Mutating a nanobody against a winged helix-turn-helix protein

The target is a winged helix-turn-helix domain-containing protein, and the sequence used here may be just one domain of it. The site is a mostly helical surface that mixes charged side chains with small hydrophobic patches.

Target sequence: MSTNTKNQTNRILRYLRSGRGITPMSALTRFKCMRLAARIEELRDAGIRIHSRMMNRGGKRFACYSLA

Starting nanobody (VHH) sequence: QVQLQESGGGLVQAGGSLRLSCAASGSIEEFYAEGWYRQAPGKQRELVAAIFLENIDIYANSVKGRFTISRDNAANTVYLQMNSLKPEDTAVYYCNVRWRTSGGKAEEYWGQGTQVTVSS

Here is the predicted structure of the unmutated complex.
């Protein structure tokens, strides 16, 4: 796993720890993260408890992840 | 394809210290997790300590305050400093690393294990 991808995952973790939820769109725009679900899997593997919730916006459905 | 070599195990008196080393054949910067597990006779393998994403350190409750995990990227080596050793720390200690292939698949590799024996 590249250093770039590890840095991206850590930045996502910091964002979640600020109390915010993250979506695929915000992960892409804020962190250039194309594979948010994979980054969430790595954090869960580290024992970080993360909720996922389905959202609707503009007729599109997507996951929103936040700390439990 | 990753090869791991543990060293530093041995016999030590209770209250003593040991430092385990795990040398990797490749760059440890490629791993997203590096850690130590142990298995005592008749028991299941259990996590001792791990580093995730280079900065998330996890310790089993039974070793907190006594053991310290660390890494040296230049030496491609992961360490476990074990202080204040107790007879219940007697086990085979295994190095474990996790990484993702170019196809995104997570893979896990184990070392051969090193024996730690703590006498009273």
């Amino acid at each position: 796993m590249s250093t770039n991808t590890k840095n991206q995952t850590n930045r996502i973790l910091r964002y979640l720890r600020s109390g915010r939820g993250i979506t695929p769109m915000s992960a892409l725009t804020r962190f250039k993260c194309m594979r948010l679900a994979a980054r969430i899997e790595e954090l869960r593997d580290a024992g970080i408890r993360i909720h996922s919730r389905m959202m609707n916006r503009g007729g599109k459905r997507f996951a929103c992840y936040s700390l439990a | 394809q990753v090869q791991l070599q543990e060293s530093g195990g041995g016999l030590v008196q209770a209250g003593g210290s040991l430092r385990l080393s795990c040398a990797a054949s490749g760059s440890i910067e490629e791993f997203y997790a590096e850690g130590w597990y142990r298995q005592a006779p008749g028991k299941q393998r259990e996590l001792v300590a791990a580093i995730f994403l280079e900065n998330i350190d996890i310790y089993a409750n039974s070793v907190k305050g006594r053991f310290t995990i660390s890494r040296d990227n230049a030496a491609n080596t992961v360490y476990l400093q074990m202080n204040s050793l107790k007879p219940e720390d007697t086990a085979v200690y295994y190095c474990n690393v996790r990484w993702r292939t170019s196809g995104g698949k997570a893979e896990e590799y184990w070392g051969q294990g090193t024996q730690v024996t703590v006498s009273s």

All structures and binding outcomes here come from a prediction model and are not measurements. Numbering runs sequentially along each chain, without an antibody scheme, and every mutation is in the binder.

At the start, CDR2 of the binder rests Phe52 on target Asp45 and Ala46 and Leu53 on target Met1 and Thr9, while its Glu54 forms a salt bridge with target Lys6. In CDR1, Tyr32 hydrogen-bonds to target Asp45. In CDR3, Arg98 pairs with that same aspartate, and Arg100 with target Glu41 and Glu42.

Round 1 puts aspartate in place of Glu30, threonine in place of Ile56 and arginine in place of Gly104. The result is a predicted loss. Beforehand, Glu30 shares a backbone hydrogen bond with target Met1, Ile56 grazes target Asn10 and Leu13, and Gly104 has no regular partner. The variant cannot be placed reliably, and no single mutation can be blamed.

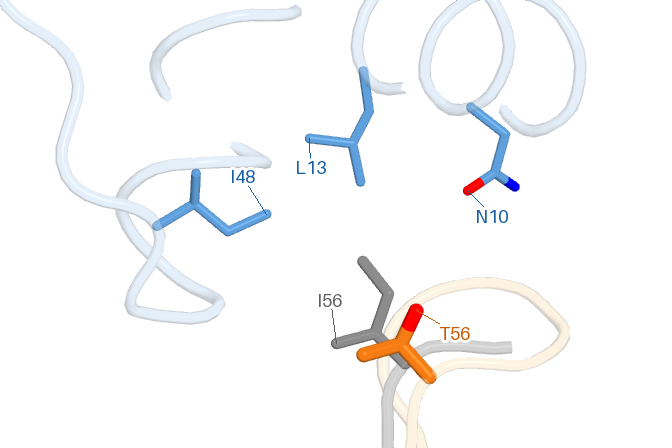
Threonine in place of Ile56, overlaid on the earlier pose, with the old side chain gray, the new one orange, and target Asn10, Leu13 and Ile48 blue. Each close-up shows one of several predicted models, with close polar atoms joined by dashes; the text goes by what most predictions agree on, which may be fewer bonds.

Round 2 tries valine in place of Ile56, and computed binding goes down. Valine is one carbon shorter, which might weaken an already marginal contact with target Asn10 and Leu13, but there is no dependable pose to check. The starting design remains the running best.

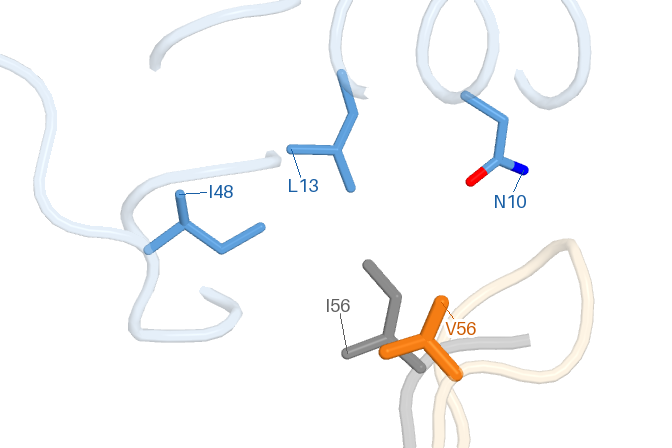
Valine in place of Ile56, overlaid on the earlier pose beside target Asn10, Leu13 and Ile48.

Round 3, isoleucine in place of Asp57, gives a predicted gain. This removes a negative charge from CDR2, but neither side chain consistently reaches the target, so the contacts do not explain it. Ile57 joins the running best.

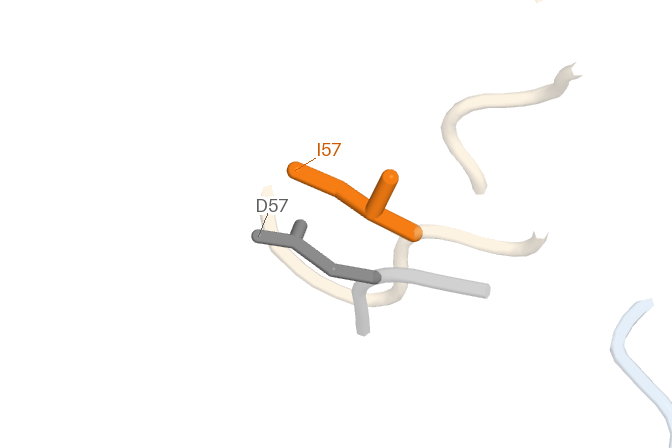
Isoleucine in place of Asp57, with no target residue near enough to draw.

In round 4, phenylalanine in place of Leu53 is expected to reduce affinity. The leucine lies against target Thr9, and its backbone hydrogen-bonds to target Asn10. The ring keeps the position hydrophobic while changing its size and shape, but the pose becomes too uncertain to show a cause.

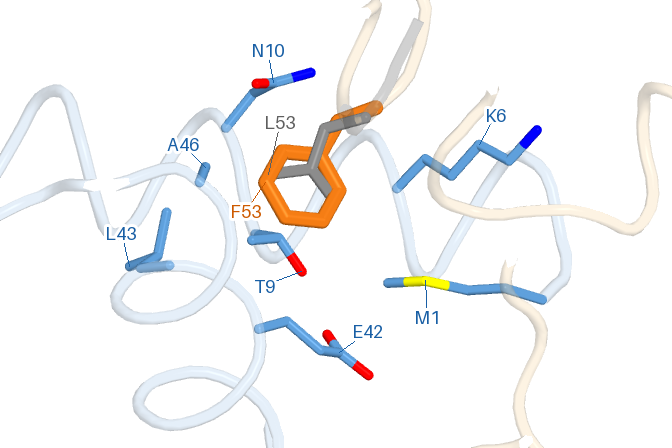
Phenylalanine in place of Leu53, near target Thr9, Asn10, Glu42, Leu43 and Ala46.

Round 5 puts leucine in place of Gly103, and the predicted effect is negative. This CDR3 glycine only brushes target Arg35, and the variant finds no clear docking position. The loop may need glycine's flexibility or small size here.

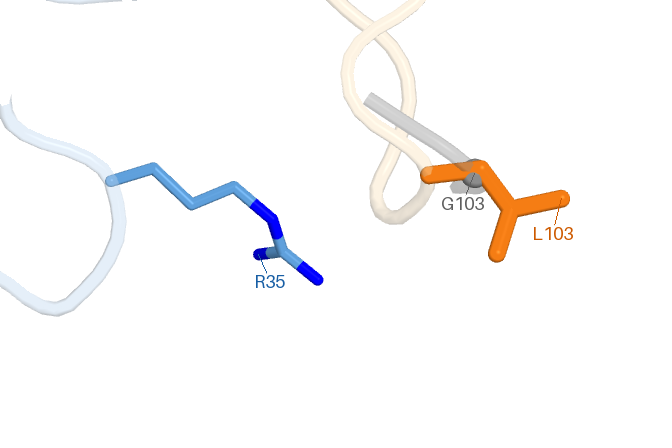
Leucine in place of Gly103, beside target Arg35.

Round 6 combines methionine in place of Leu53, valine in place of Glu54 and histidine in place of Ser102. It is predicted to bind far worse. Valine cannot keep the salt bridge to target Lys6, a plausible cost, though methionine could also disturb the packing against target Thr9. Ser102 has no stable contact to lose, and the variant's own contacts are unresolved.

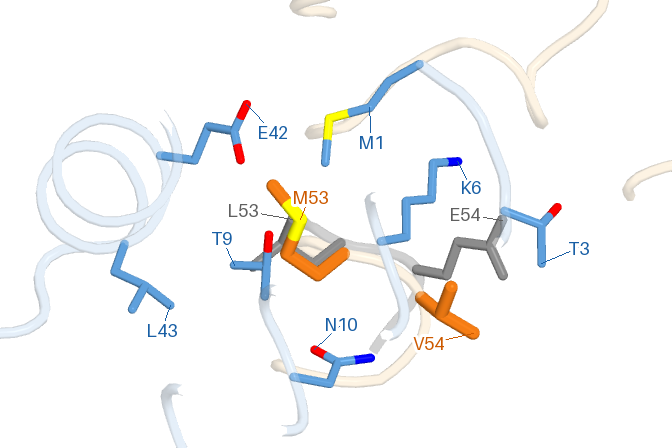
Methionine in place of Leu53 and valine in place of Glu54, near target Lys6, Thr9 and Asn10.

Round 7 tries tryptophan in place of Phe31, for a large predicted loss. This CDR1 residue hydrogen-bonds to target Lys6 through its backbone, which tryptophan could do too. The bigger ring may distort the loop, although no trustworthy pose supports that inference.

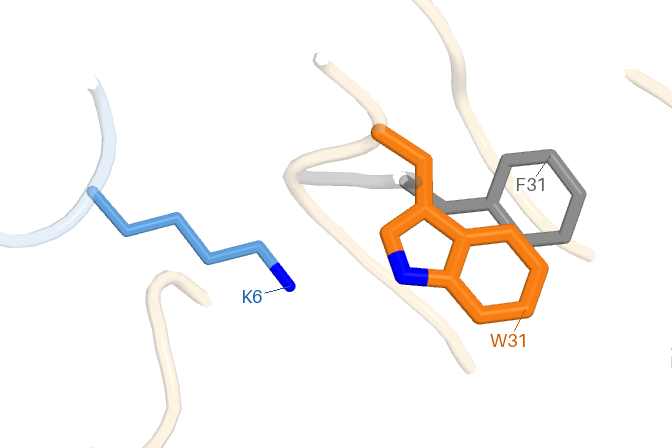
Tryptophan in place of Phe31, beside target Lys6.

In round 8, aspartate in place of Glu30 leaves computed binding essentially unchanged. The shorter side chain keeps its charge, and the residue trades a faint contact with target Lys6 for a backbone hydrogen bond with target Met1. The running best still carries only the Ile57 mutation.

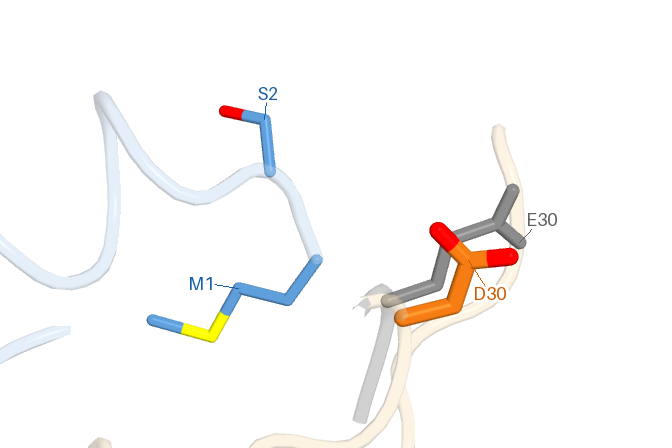
Aspartate in place of Glu30, near target Met1 and Ser2.

Round 9 combines aspartate in place of Glu30, phenylalanine in place of Leu53 and valine in place of Ala106. Computed binding goes up, and all three are carried forward. Phe53 keeps leucine's contacts with target Thr9 and Asn10 and also reaches target Glu42, Leu43 and Ala46, spanning two helices. Asp30 rests against target Ser2, while Val106, like the alanine, only skims target Glu41.

The broader packing is a tempting explanation, but Phe53 alone is a predicted loss, Asp30 alone is neutral and Val106 is untested alone. The credit belongs to the combination.

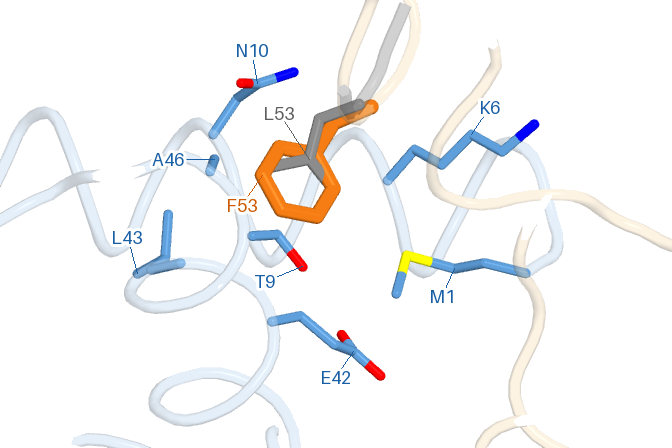
Phenylalanine in place of Leu53, among target Thr9, Asn10, Glu42, Leu43 and Ala46.

Round 10 again puts valine in place of Ile56, and it is expected to enhance affinity. Isoleucine sits against target Leu13, whereas valine only grazes target Asn10 and Leu13, so the contacts offer no clear reason. Val56 is kept. Compared with round 2, the same mutation has the opposite effect in a different background.

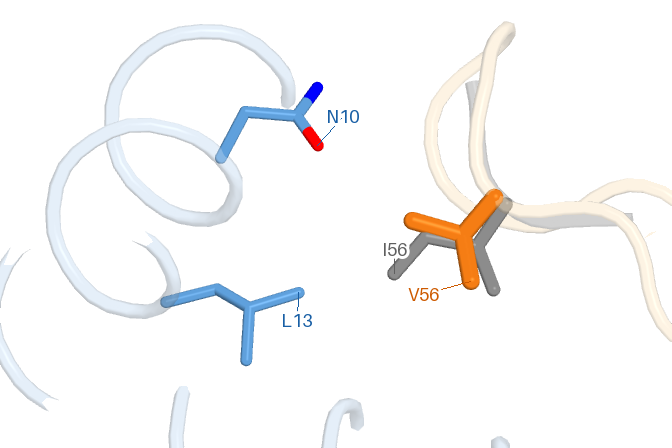
Valine in place of Ile56, beside target Asn10 and Leu13.

With glycine in place of Phe52 in round 11, computed binding goes down sharply. The ring covering target Asp45 and Ala46 is gone, and no convincing pose remains. Lost packing and a floppier CDR2 are both reasonable explanations.

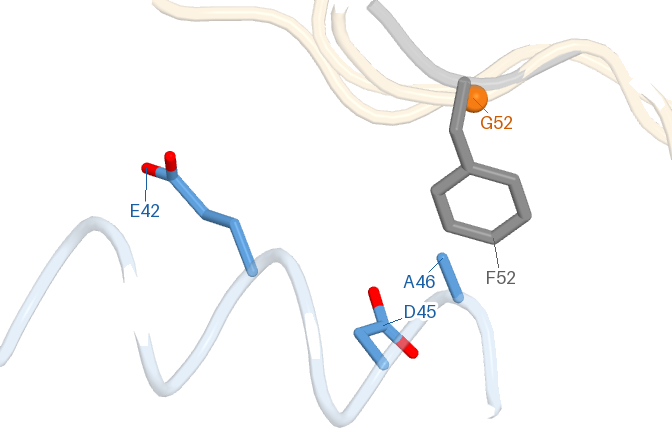
Glycine in place of Phe52, overlaid on the earlier pose near target Glu42, Asp45 and Ala46.

Round 12 brings tryptophan in place of Phe52, aspartate in place of Gly104 and arginine in place of Val106. The predicted effect is strongly negative. Trp52 still covers target Asp45 and Ala46, and two previously marginal positions gain salt bridges: Asp104 with target Arg35 and Arg39, and Arg106 with target Asp45.

However, Asp104 also approaches the like-charged target Glu42, binder Tyr32 loses its hydrogen bond and packing with target Asp45, and binder Glu54 loses its bridge to target Lys6. The new charge pairs may cost more than they return.

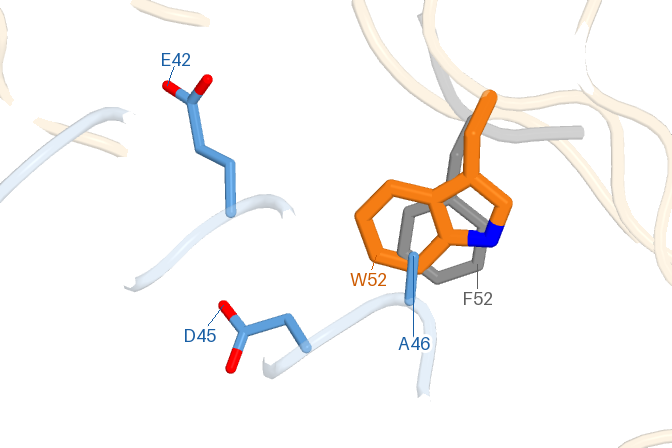
Tryptophan in place of Phe52, near target Glu42, Asp45 and Ala46.

Round 13, isoleucine in place of Phe52, is predicted to bind much worse. In this arrangement a branched side chain may cover target Asp45 and Ala46 less well than a flat ring does, though the variant's placement is uncertain.

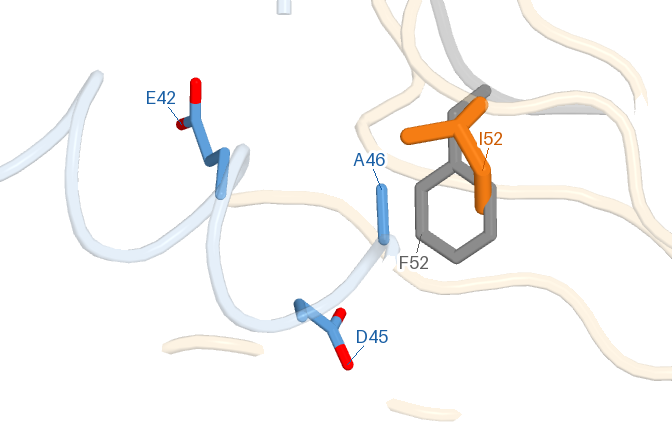
Isoleucine in place of Phe52, overlaid on the earlier pose near target Glu42, Asp45 and Ala46.

Round 14 puts serine in place of Phe52, glutamate in place of Phe53 and proline in place of Arg100. The predicted loss is large. Both packing rings give way to polar groups, and proline cannot reproduce arginine's salt bridges with target Glu41 and Glu42. No reliable complex emerges, and any of the three could be responsible.

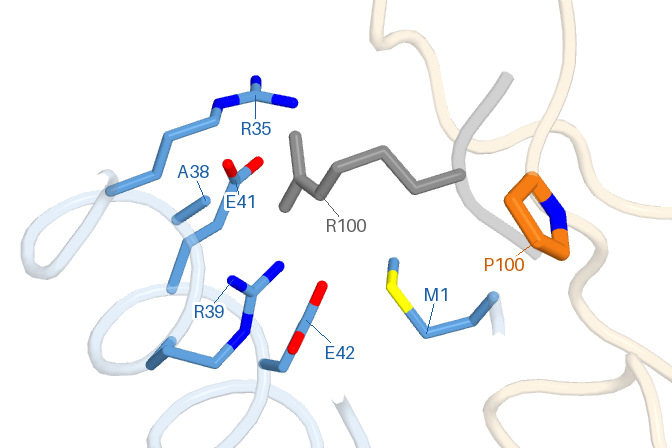
Proline in place of Arg100, overlaid on the earlier pose near target Ala38, Glu41 and Glu42.

In round 15, aspartate in place of Glu54 is expected to reduce affinity greatly. Glutamate both lies along target Lys6 and pairs with its charge. Aspartate is equally negative but one methylene shorter, so reach probably matters, although the variant has no settled pose to confirm it.

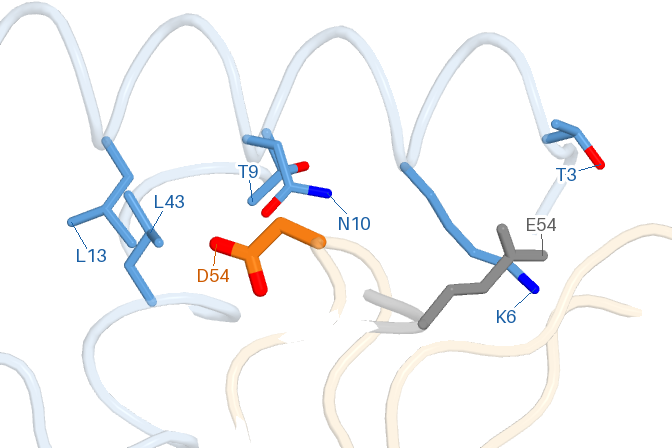
Aspartate in place of Glu54, overlaid on the earlier pose near target Lys6, Thr9 and Asn10.

Round 16 tries glutamate in place of Asn55, threonine in place of Val56 and leucine in place of Ile57. Computed binding drops steeply. In the running best, Asn55 hydrogen-bonds to target Asn10, Val56 sits at the edge of target Leu13, and Ile57 has no lasting contact. Added polarity near that leucine might be unfavorable, but the new contacts are unclear and the effects cannot be separated.

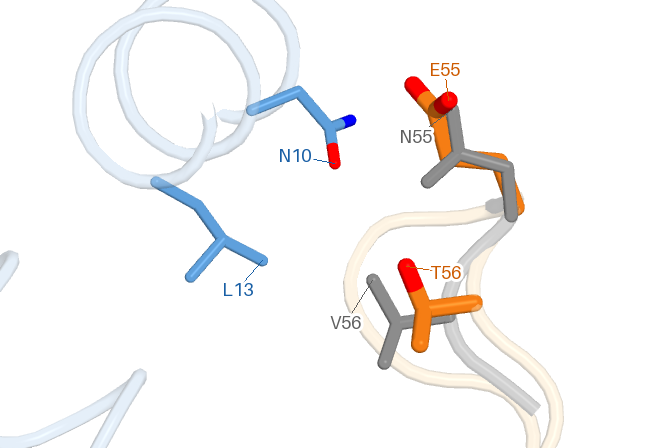
Threonine in place of Val56 and glutamate in place of Asn55, overlaid on the earlier pose beside target Asn10 and Leu13.

Round 17 combines arginine in place of Phe31, tyrosine in place of Phe53 and serine in place of Gly104, with a strongly negative predicted effect. Arginine brings positive charge to a position whose backbone bonds to target Lys6, tyrosine adds a hydroxyl to the ring touching target Leu43 and Ala46, and serine may stiffen CDR3 near target Arg35. Without a credible pose, each is only a possible cause.

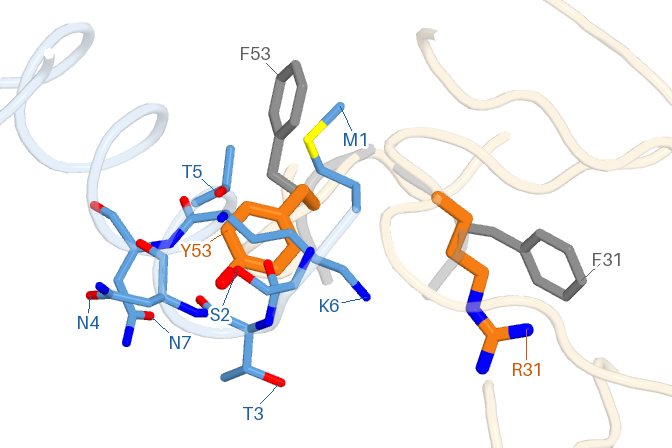
Tyrosine in place of Phe53 and arginine in place of Phe31, overlaid on the earlier pose near target Met1 through Asn7.

Round 18 puts serine in place of Ala33, isoleucine in place of Phe52 and glutamate in place of Asn55. It is predicted to bind better and becomes the running best. The pose shifts. Ser33 touches target Ala46 and hydrogen-bonds to its backbone, where alanine had no steady partner. Position 52 moves from target Asp45 and Ala46 to target Leu13 and Ile48, natural partners for an aliphatic side chain. Position 55 exchanges its hydrogen bond to target Asn10 for a salt bridge with target Arg14.

Elsewhere, binder Asp30 and Phe53 pick up target Met1, and binder Tyr32 gains target Ala46 but loses its hydrogen bond to target Asp45. Target Lys6 loses its backbone bond from binder Phe31 and its packing with binder Glu54. Since Ile52 and Glu55 both appear in earlier large predicted losses, their value probably depends on this combination and its new pose.

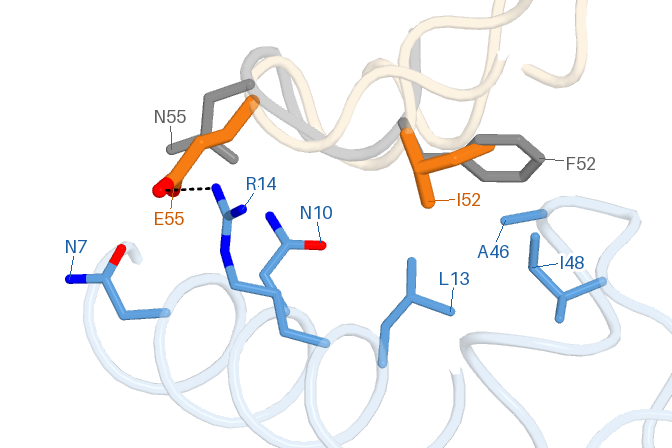
Isoleucine in place of Phe52 and glutamate in place of Asn55, with the old binder overlaid on the new pose near target Asn10, Leu13, Arg14 and Ile48.

Round 19 tries leucine in place of Ser33, tryptophan in place of Phe53 and tyrosine in place of Glu54. The outcome is a large predicted loss. The mutations remove the hydroxyl beside target Ala46, enlarge the ring between the helices and take away the charge paired with target Lys6. Crowding and lost polar contacts may both contribute, but the variant cannot be positioned with confidence.

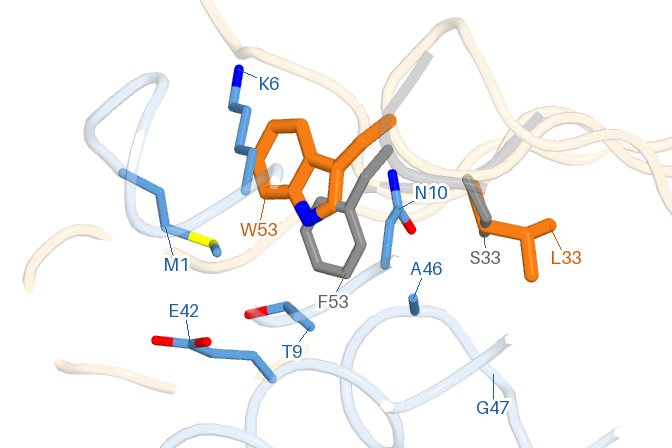
Tryptophan in place of Phe53 and leucine in place of Ser33, overlaid on the earlier pose near target Thr9, Asn10, Glu42 and Ala46.

The overall best is the round 18 design, which has a confidently modelled interface and is predicted to bind far better than the start. Its new residues are Asp30, Ser33, Ile52, Phe53, Glu55, Val56, Ile57 and Val106.

Final sequence: QVQLQESGGGLVQAGGSLRLSCAASGSIEDFYSEGWYRQAPGKQRELVAAIIFEEVIIYANSVKGRFTISRDNAANTVYLQMNSLKPEDTAVYYCNVRWRTSGGKVEEYWGQGTQVTVSS

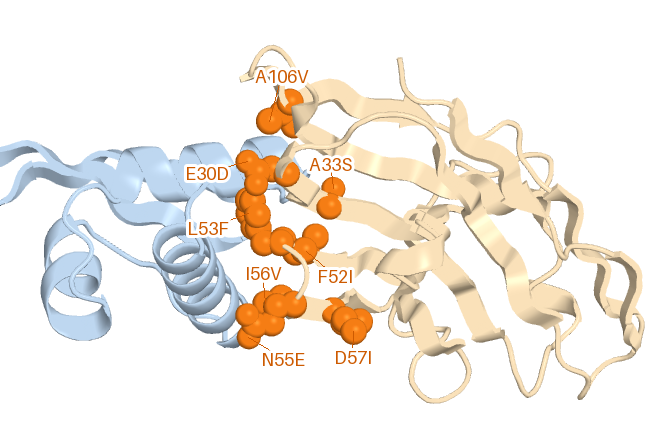
The whole final complex, with the target pale blue, the binder pale orange and side chains that differ from the start as orange spheres.

Against this target, the predictions favor a hydrophobic CDR2 center flanked by acidic residues. Binder Phe53 spans target Met1, Thr9, Glu42, Leu43 and Ala46, while the aliphatic Ile52 and Val56 gather around target Leu13. Binder Asp30 and Glu54 pair with target Lys6, and binder Glu55 with target Arg14. Around target Asp45 and Ala46, the binder supplies an aromatic Tyr32, a small hydrogen-bonding Ser33, and packing from Arg98 and Val106.

The predictions disfavor shortening binder Glu54, tryptophan at 31, glycine at 52 and leucine at 103. Combinations that remove the charge at 54, put tyrosine or tryptophan at 53, or add CDR3 salt bridges at the expense of existing contacts also fare poorly. Phe53 and Ile52 are each favored only alongside other mutations, so they are best carried over together with those partners.